# Designing a minibinder against ribosomal protein uL18

The target is uL18, a protein of the large ribosomal subunit, here from Actinomycetes. Its binding site combines β-strands, a loop carrying a positive charge, and the edges of nearby helices. All structures and binding effects described here are computed, and none has been measured.

Target sequence: MVGTPQRPRLVVTRSQRHVFVQIVDDSKGITLASASTMEKDLRAASETKSDKARSVGALVAERAKAAGIDAVVFDRGGNKYHGRVAAVADGAREAGLTL

Starting binder, 89 residues: SEEEEEMLEDALTFAYMLRKIGYYSPDAIDSIRDQLKNFLEMMGEEVGFPEEDVRALRRLADRARDVRELRRVAIEAYRRLRRWRAARQ

Predicted starting complex, target first:
């Protein structure tokens, strides 16, 4: 799976308790934005893991839009498309990213 | 403990999601530094990892100039947590 400058790759990585998301322009080898459940505001929240993952999706989408990106290619990072991974995609979509 | 094992996994996952080769925008580097610093605080708060180690690792994260250096701090956090856990068994 390869992102382009116009549709960078949104990459999801997860551990048992956390999810990490990066926006990558593969053509330049540059990571343009990042967010995770380790963010101060997200770690303090009483939300479920899935709700936090949705918030991470929204946060990285806001950061991507600030960098001029409005569409991405979703990369599950080897994870199945459900649970927290799907929540990230939902949050990004809700925050206005096309994916 | 189970929390310690999960935290070891978290540290490795954080380190390995970071690219060894490539560039990161200044905003992406800042976000990653903040995420790592918050994780280091969680180590102290959640499993009682020594405060002096937390402070030392957070200072290294603050000095890091690029993601390669931040990744190195995450790996060092993993190694220190692993050693600290082993010493208590």
């Amino acid at each position: 799976m390869v992102g382009t400058p116009q549709r960078p790759r949104l990459v999801v990585t997860r551990s048992q308790r956390h999810v990490f998301v990066q926006i990558v322009d593969d053509s330049k080898g540059i990571t343009l934005a990042s967010a995770s459940t380790m963010e101060k505001d997200l770690r303090a929240a009483s939300e479920t893991k899935s709700d936090k993952a949705r918030s991470v999706g929204a946060l990285v989408a806001e950061r991507a839009k600030a960098a001029g990106i409005d569409a991405v290619v979703f990369d599950r990072g080897g994870n199945k498309y459900h649970g927290r991974v799907a929540a990230v995609a939902d949050g990004a979509r809700e925050a206005g990213l096309t994916l | 403990s189970e929390e310690e094992e999960e935290m070891l996994e978290d540290a490795l996952t954080f380190a390995y999601m970071l690219r060894k080769i490539g560039y990161y925008s200044p905003d992406a580097i800042d976000s990653i530094r903040d995420q790592l610093k918050n994780f280091l605080e969680m180590m102290g708060e959640e499993v009682g990892f020594p405060e002096e180690d937390v402070r030392a690792l957070r200072r290294l994260a603050d000095r890091a100039r690029d993601v390669r250096e931040l990744r190195r701090v995450a790996i060092e956090a993993y190694r220190r947590l692993r050693r600290w856990r082993a010493a208590r068994q």

The binder's helix 1 lies against target Ser15, Gln16, Arg17 and Phe20. The loop after it pairs with the backbone of target Thr31, and helix 2 runs past target Ser34 toward Arg43. Each trial is compared with the parent sequence, the best design so far. Residues belong to the binder unless assigned to the target.

## Trial 1: Glu45Asp/Glu46Asn

These helix 2 glutamates form salt bridges, Glu45 with target Arg43 and Glu46 with target Arg17. Predicted affinity falls, and the parent sequence stays. Both replacements only graze their arginines. Shorter reach may contribute, but Asp and Asn also favor helices less than Glu, so the bridges need not be the cause.

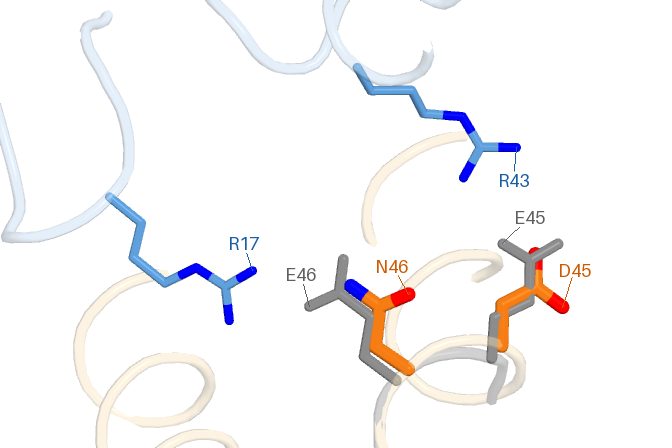
Glu45Asp/Glu46Asn beside target Arg17 and Arg43, with old side chains gray, new ones orange and target residues blue. Each close-up shows one of several predicted models, with close polar atoms joined by dashes; the description keeps to bonds found in a majority of the models.

## Trial 2: Arg19Leu/Met42Leu

Arg19, in helix 1, has no lasting target contact, while Met42, in helix 2, rests against target His18 and Arg43. Predicted affinity falls sharply, and the pair is dropped. No reliable binding mode emerges. Branched leucine may fit poorly where flexible methionine sits, though either mutation could be responsible.

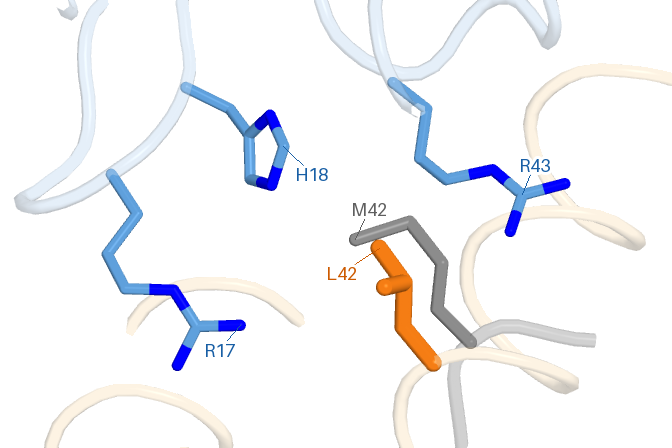
Met42Leu with target Arg17, His18 and Arg43.

## Trial 3: Leu18Phe/Glu41Thr

Leu18, in helix 1, does not engage the target, and Glu41, in helix 2, pairs with target Arg43. The variant is discarded after a large fall in predicted affinity. Thr41 scarcely reaches the arginine, and hydrogen bonds from Glu9 and Ser25 to the target backbone disappear. Phe18 makes no steady contact, so its bulk may act indirectly, by disturbing the binder's own packing.

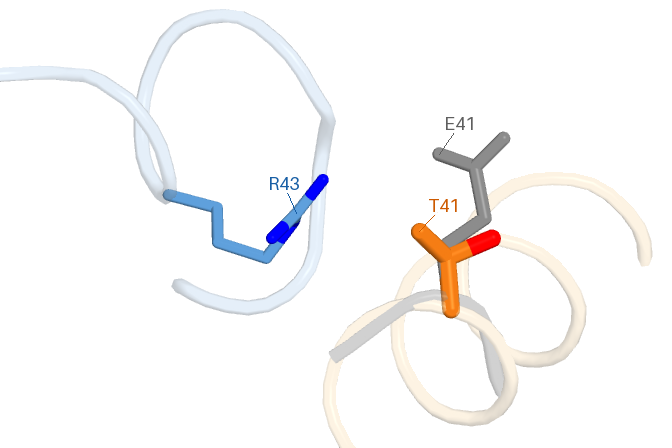
Glu41Thr with target Arg43.

## Trial 4: Asn38Asp/Glu45Leu

In helix 2, Asn38 hydrogen-bonds to the backbone of target Met38 and touches target Lys40, while Glu45 bridges to target Arg43. Predicted affinity falls, leaving the parent sequence in place. Asp38 bonds to the backbone of target Lys40 instead, and Leu45 finds no partner. Glu9 and Ser25 again lose hydrogen bonds, suggesting a less favorable fit overall.

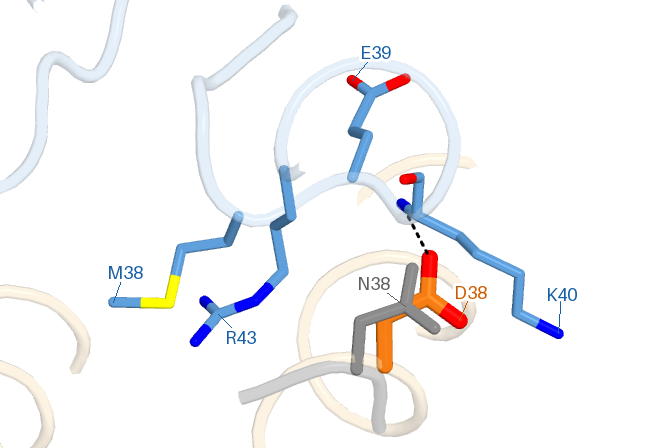
Asn38Asp with target Met38, Glu39, Lys40 and Arg43.

## Trial 5: Asn38Glu/Phe39Leu

Asn38 contacts target Met38 and Lys40, and its neighbor Phe39 leans on the same methionine. Predicted affinity rises substantially, and this variant becomes the parent sequence.

Glu38 lies along target Met38, Glu39 and Lys40 and forms a salt bridge with target Arg43, while Glu41 loses its own. Leu39 keeps the methionine contact, now joined by Asp10 and Met42 as Phe14 lets go. Glutamate, one carbon longer than aspartate, plausibly supplies both packing and reach, although the two mutations are not separated here.

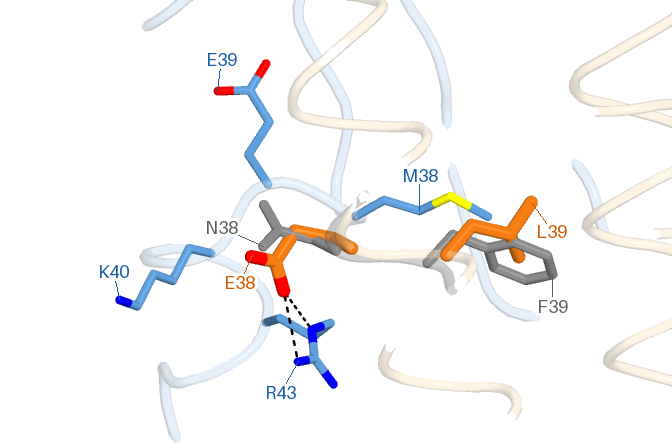
Asn38Glu/Phe39Leu with target Met38, Glu39, Lys40 and Arg43.

## Trial 6: Ser25Trp/Ser31Glu

Ser25, in the loop, pairs backbone to backbone with target Thr31 and hydrogen-bonds to the backbone of target Leu32. Ser31, in helix 2, touches target Ser34. Predicted affinity falls steeply, so neither mutation is kept. The model cannot place the binder with confidence, perhaps because larger side chains crowd this close approach to the strand.

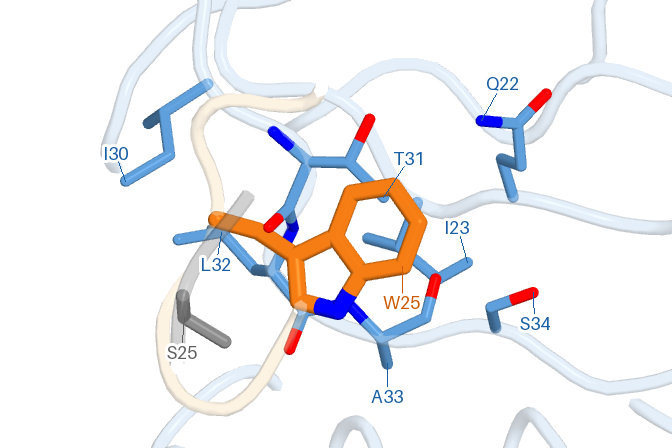
Ser25Trp, laid onto the earlier design's pose, near target Ile30, Thr31, Leu32 and Ala33.

## Trial 7: Glu6Lys/Gln35Tyr

Glu6, in helix 1, touches target Arg17. Gln35, in helix 2, hydrogen-bonds to target Ser34, Ser36 and Glu39. A large fall in predicted affinity rules the pair out. Tyr35 reaches target Phe20 and bonds to target Ser34 and the Ala35 backbone, but loses the other bonds. The binder shifts, and Glu9 leaves the target loop. The ring may wedge it out of position, while Lys6 puts like charge against target Arg17.

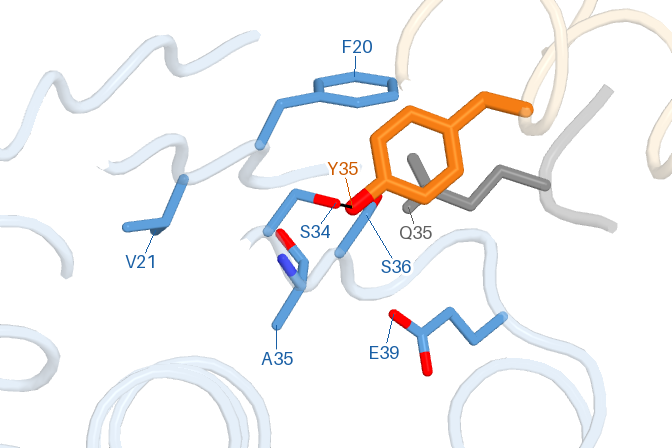
Gln35Tyr with target Phe20, Ser34, Ala35, Ser36 and Glu39.

## Trial 8: Ser31Ala/Met42Phe

Ser31 sits against target Ser34, and Met42 against target His18, Met38 and Arg43. Again predicted affinity falls far, and the parent sequence stands. No dependable pose is found. Alanine adds no bulk, so the rigid ring at 42 is the likelier obstacle, though losing the serine hydroxyl could also matter.

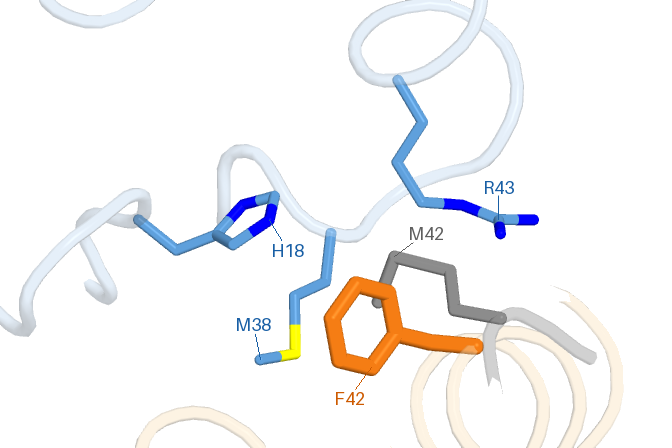
Met42Phe with target His18, Met38 and Arg43.

## Trial 9: Ile21Arg/Leu39Phe

Ile21, in the loop, touches target Val24 and Ile30, and Leu39 touches target Met38. Predicted affinity is essentially unchanged, and the mutations are not adopted. Arg21 has no steady partner, while the restored Phe39 still meets the methionine. Unless opposing effects cancel, position 39 accepts either hydrophobic residue, which points to Glu38 as the main source of the gain in trial 5.

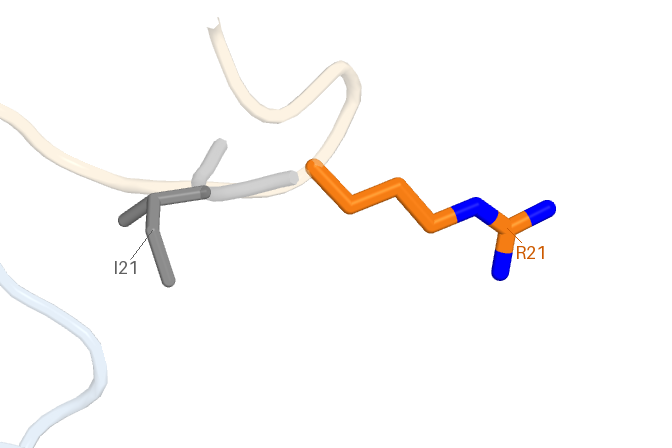
Ile21Arg, with the old binder laid onto the new pose and no target residue close enough to draw.

## Trial 10: Thr13Val/Tyr23His

Thr13, in helix 1, lies against target Ser15 and Phe20. Tyr23, in the loop, touches target Ile30 and pairs with the backbone of target Thr31. Predicted affinity rises, and both mutations enter the parent sequence. The contacts stay the same, so they do not explain the gain. Valine swaps threonine's hydroxyl for a methyl, which may suit the target's aromatic ring, but His23 could equally contribute.

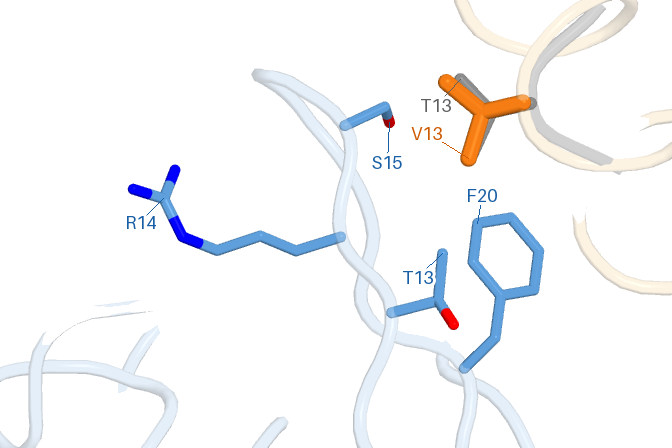
Thr13Val with target Thr13, Arg14, Ser15 and Phe20.

## Trial 11: Val13Leu/Glu45Asp

Val13 contacts target Ser15 and Phe20, and Glu45 pairs with target Arg43. The pair is set aside because predicted affinity falls markedly. Leu13 additionally reaches target Thr13 and Arg14, but Glu9 loses its hydrogen bond, and Ala28 and Ser31 lose strand contacts. Leucine may be large enough to lever the binder away, though Asp45, which hardly meets its arginine, may share the cost.

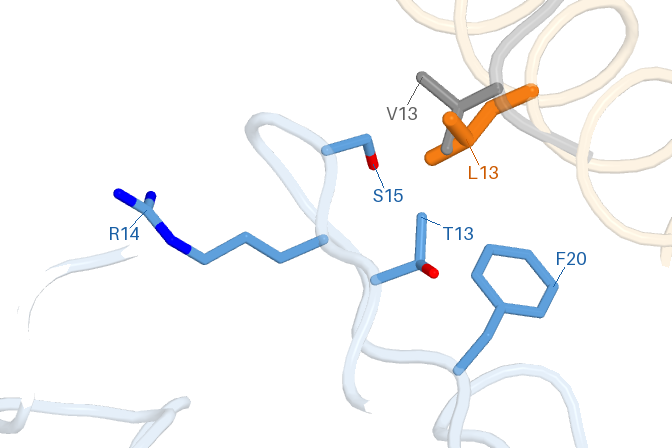
Val13Leu with target Thr13, Arg14, Ser15 and Phe20.

## Trial 12: Glu6Gln/Glu45Lys

Glu6 rests on target Arg17, and Glu45 bridges to target Arg43. Predicted affinity holds about level, and the parent sequence is retained. Gln6 keeps its contact and adds a hydrogen bond to target Gln16, while Lys45 has no steady partner. The salt bridge at 45 therefore looks dispensable, unless the new bond offsets its loss.

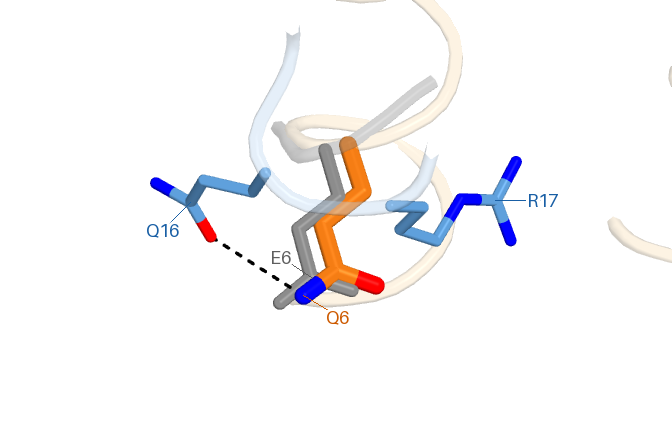
Glu6Gln with target Gln16 and Arg17.

## Trial 13: Glu9Asp/Phe14Pro

In helix 1, Glu9 touches target Ser15 and Gln16 and hydrogen-bonds to the latter's backbone, while Phe14 meets target Phe20. Predicted affinity falls heavily, and neither mutation survives. Asp9 keeps the bond but packs only on the serine, and Pro14 still touches the ring. Proline lacks the backbone NH needed within a helix, so distortion of helix 1 is a likely cause.

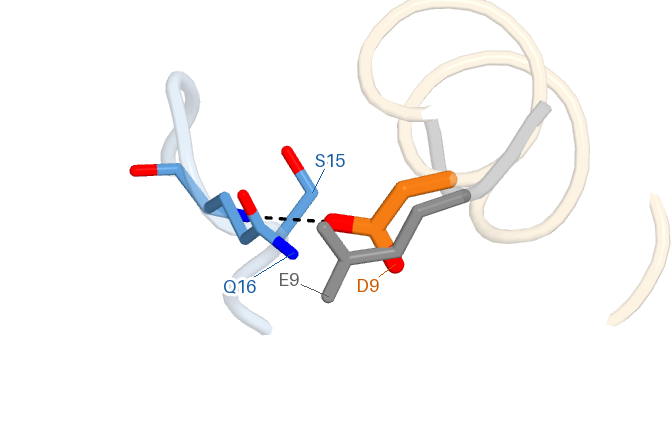
Glu9Asp with target Ser15 and Gln16.

## Trial 14: Phe14Tyr/Met42Leu

Phe14 contacts target Phe20, and Met42 spans target His18, Met38 and Arg43. The result is a large fall in predicted affinity, so the parent sequence remains. Tyr14 keeps its contact, but Leu42 retains only the arginine. Together with trials 2 and 8, this suggests that position 42 needs methionine's long, unbranched chain, although a second mutation is present each time.

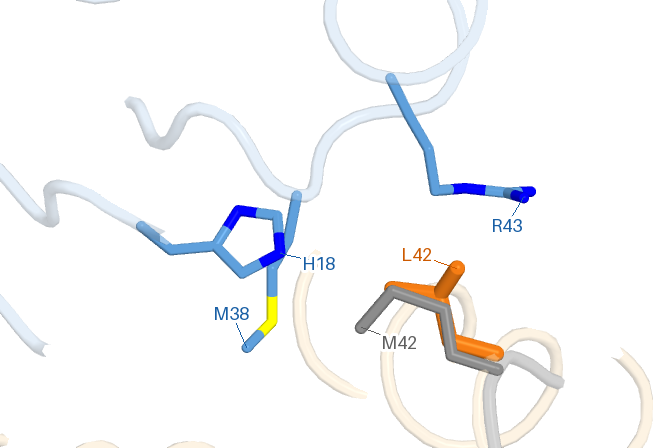
Met42Leu with target His18, Met38 and Arg43.

## Trial 15: Asp10Glu/Glu38Lys

Asp10, in helix 1, hydrogen-bonds to target Ser15, pairs with target Arg17 and touches target Met38. Glu38 lies along target Met38 to Lys40 and pairs with target Arg43. Predicted affinity falls a long way, and the variant is dropped. Glu10 keeps the serine bond and gains contacts with target His18 and the Arg17 backbone, but loses its salt bridge. Lys38 touches only the methionine, probably repelled by target Lys40 and Arg43.

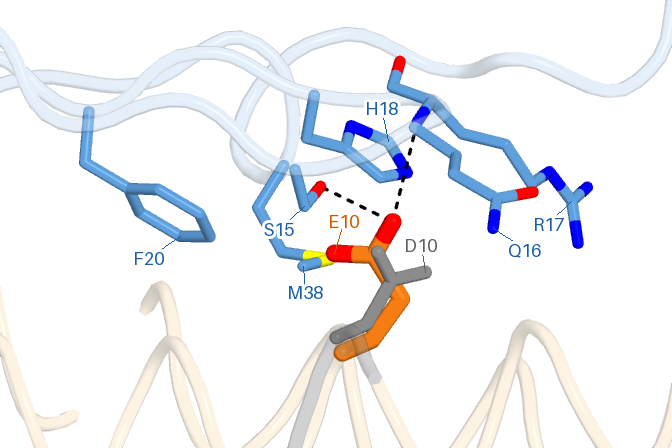
Asp10Glu with target Ser15, Arg17, His18 and Met38.

## Trial 16: Glu6Gln/Glu46Phe

Both glutamates meet target Arg17, Glu6 by packing and Glu46 through a salt bridge. There is little change in predicted affinity, and the pair is not carried forward. Gln6 again bonds to target Gln16, while Phe46 makes no lasting contact. This bridge also seems expendable, at least with Gln6 present and Asp10 available to pair with the arginine.

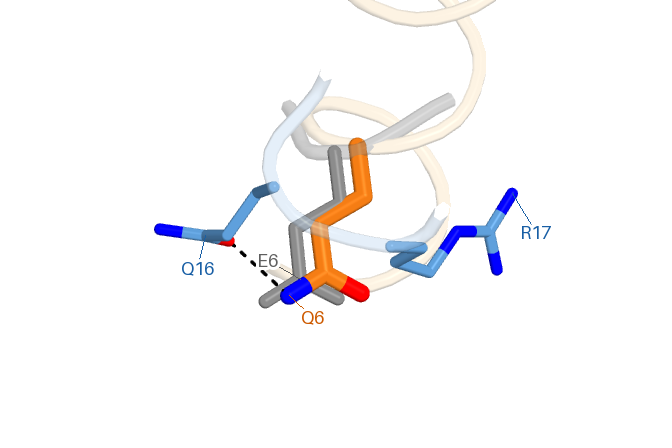
Glu6Gln beside target Gln16 and Arg17.

## Trial 17: Glu9Asn/Val13Asp

Glu9 holds target Ser15 and Gln16, and Val13 sits against target Ser15 and Phe20. Predicted affinity falls sharply, and both mutations are discarded. Asn9 loses its hold, Asp13 leaves the aromatic ring, and Asp10 no longer bonds to the serine. A carboxylate probably suits this nonpolar spot poorly, and asparagine may be a poor substitute at the target loop.

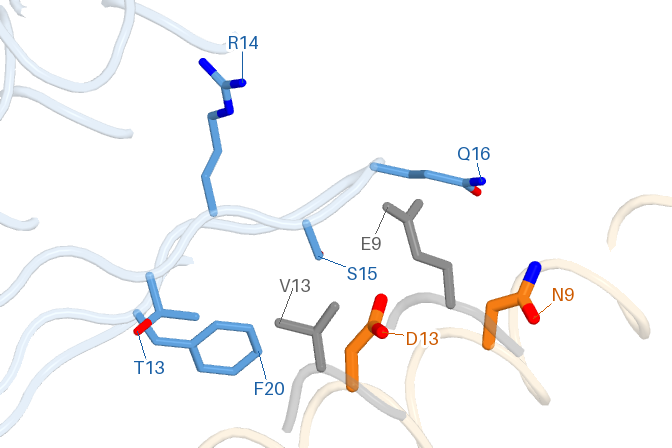
Glu9Asn/Val13Asp with target Ser15, Gln16 and Phe20.

## Trial 18: Tyr16Arg/Arg71Ala

Neither Tyr16, in helix 1, nor Arg71, in helix 4, makes steady contact with the target. Predicted affinity rises, giving a new parent sequence. The replacements also stay clear of the target, and the only added contact is between Gln35 and target Ala35. That hardly explains the gain, which may arise within the binder's own fold.

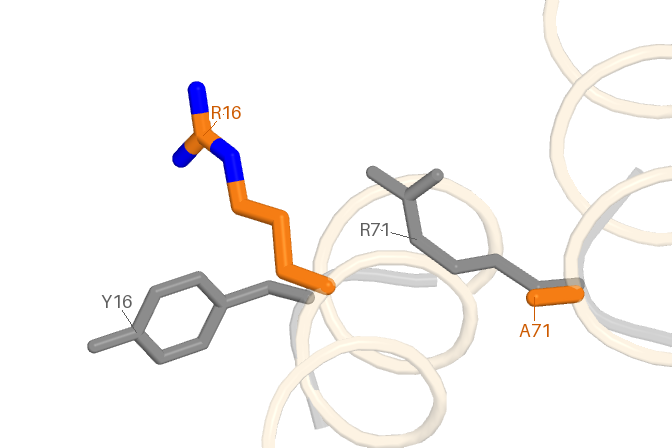
Tyr16Arg/Arg71Ala, with no target residue near enough to draw.

## Trial 19: Asp10Trp/Glu46Tyr

Asp10 contacts target Ser15, Arg17 and Met38, and Glu46 pairs with the same arginine. Predicted affinity falls steeply, so the parent sequence is kept. The binder has no trustworthy placement. Since position 46 tolerates an aromatic ring in trial 16, bulky, uncharged Trp10 is the stronger suspect, though removing both acidic partners of the arginine may compound the damage.

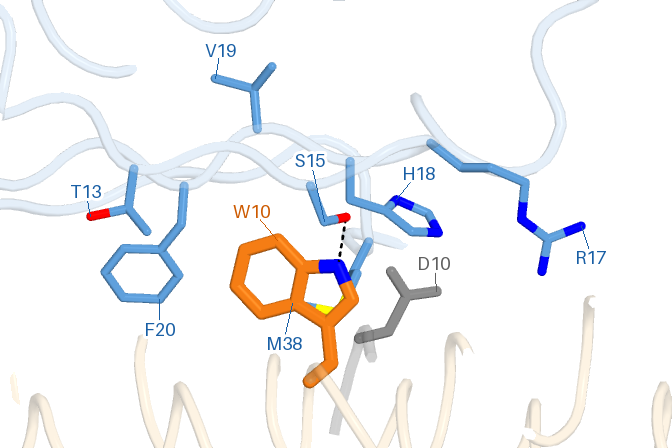
Asp10Trp with target Ser15, Arg17, His18, Phe20 and Met38.

## What the target wants from a binder

The best design carries Thr13Val/Tyr16Arg/Tyr23His/Asn38Glu/Phe39Leu/Arg71Ala. Its predicted affinity is far above that of the start, and its interface is modelled with confidence.

Final sequence: SEEEEEMLEDALVFARMLRKIGHYSPDAIDSIRDQLKELLEMMGEEVGFPEEDVRALRRLADRARDVRELARVAIEAYRRLRRWRAARQ

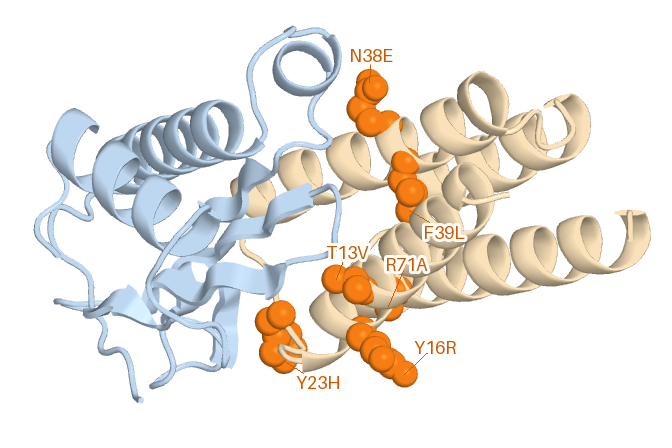
The final complex, with the target pale blue, the binder pale orange and side chains that differ from the start as orange spheres.

Because mutations come in pairs, preferences at single positions remain inferences. On helix 1, the predictions favor Glu9 and Asp10 against the target loop from Ser15 to Arg17. Target Phe20 is best met by nonpolar side chains: compact Val13, together with Phe14 and Met17. In the binder's loop, His23 and Ser25 pair their backbones with target Thr31, and small residues at 25, 28 and 31 appear to let the binder lie close to the strand.

On helix 2, the predictions favor Gln35 for hydrogen bonds to target Ser34, Ser36 and Glu39, and Glu38 for a negative charge that reaches target Arg43. Leu or Phe at 39 and flexible Met42 pack against target Met38. Positions 6, 21, 45 and 46 are more forgiving, though not every replacement is tolerated.

The changes to avoid are added bulk at 10, 13, 25 or 35, shorter side chains at 9, charge at 13, lysine at 38, branched or aromatic residues at 42, and proline within helix 1.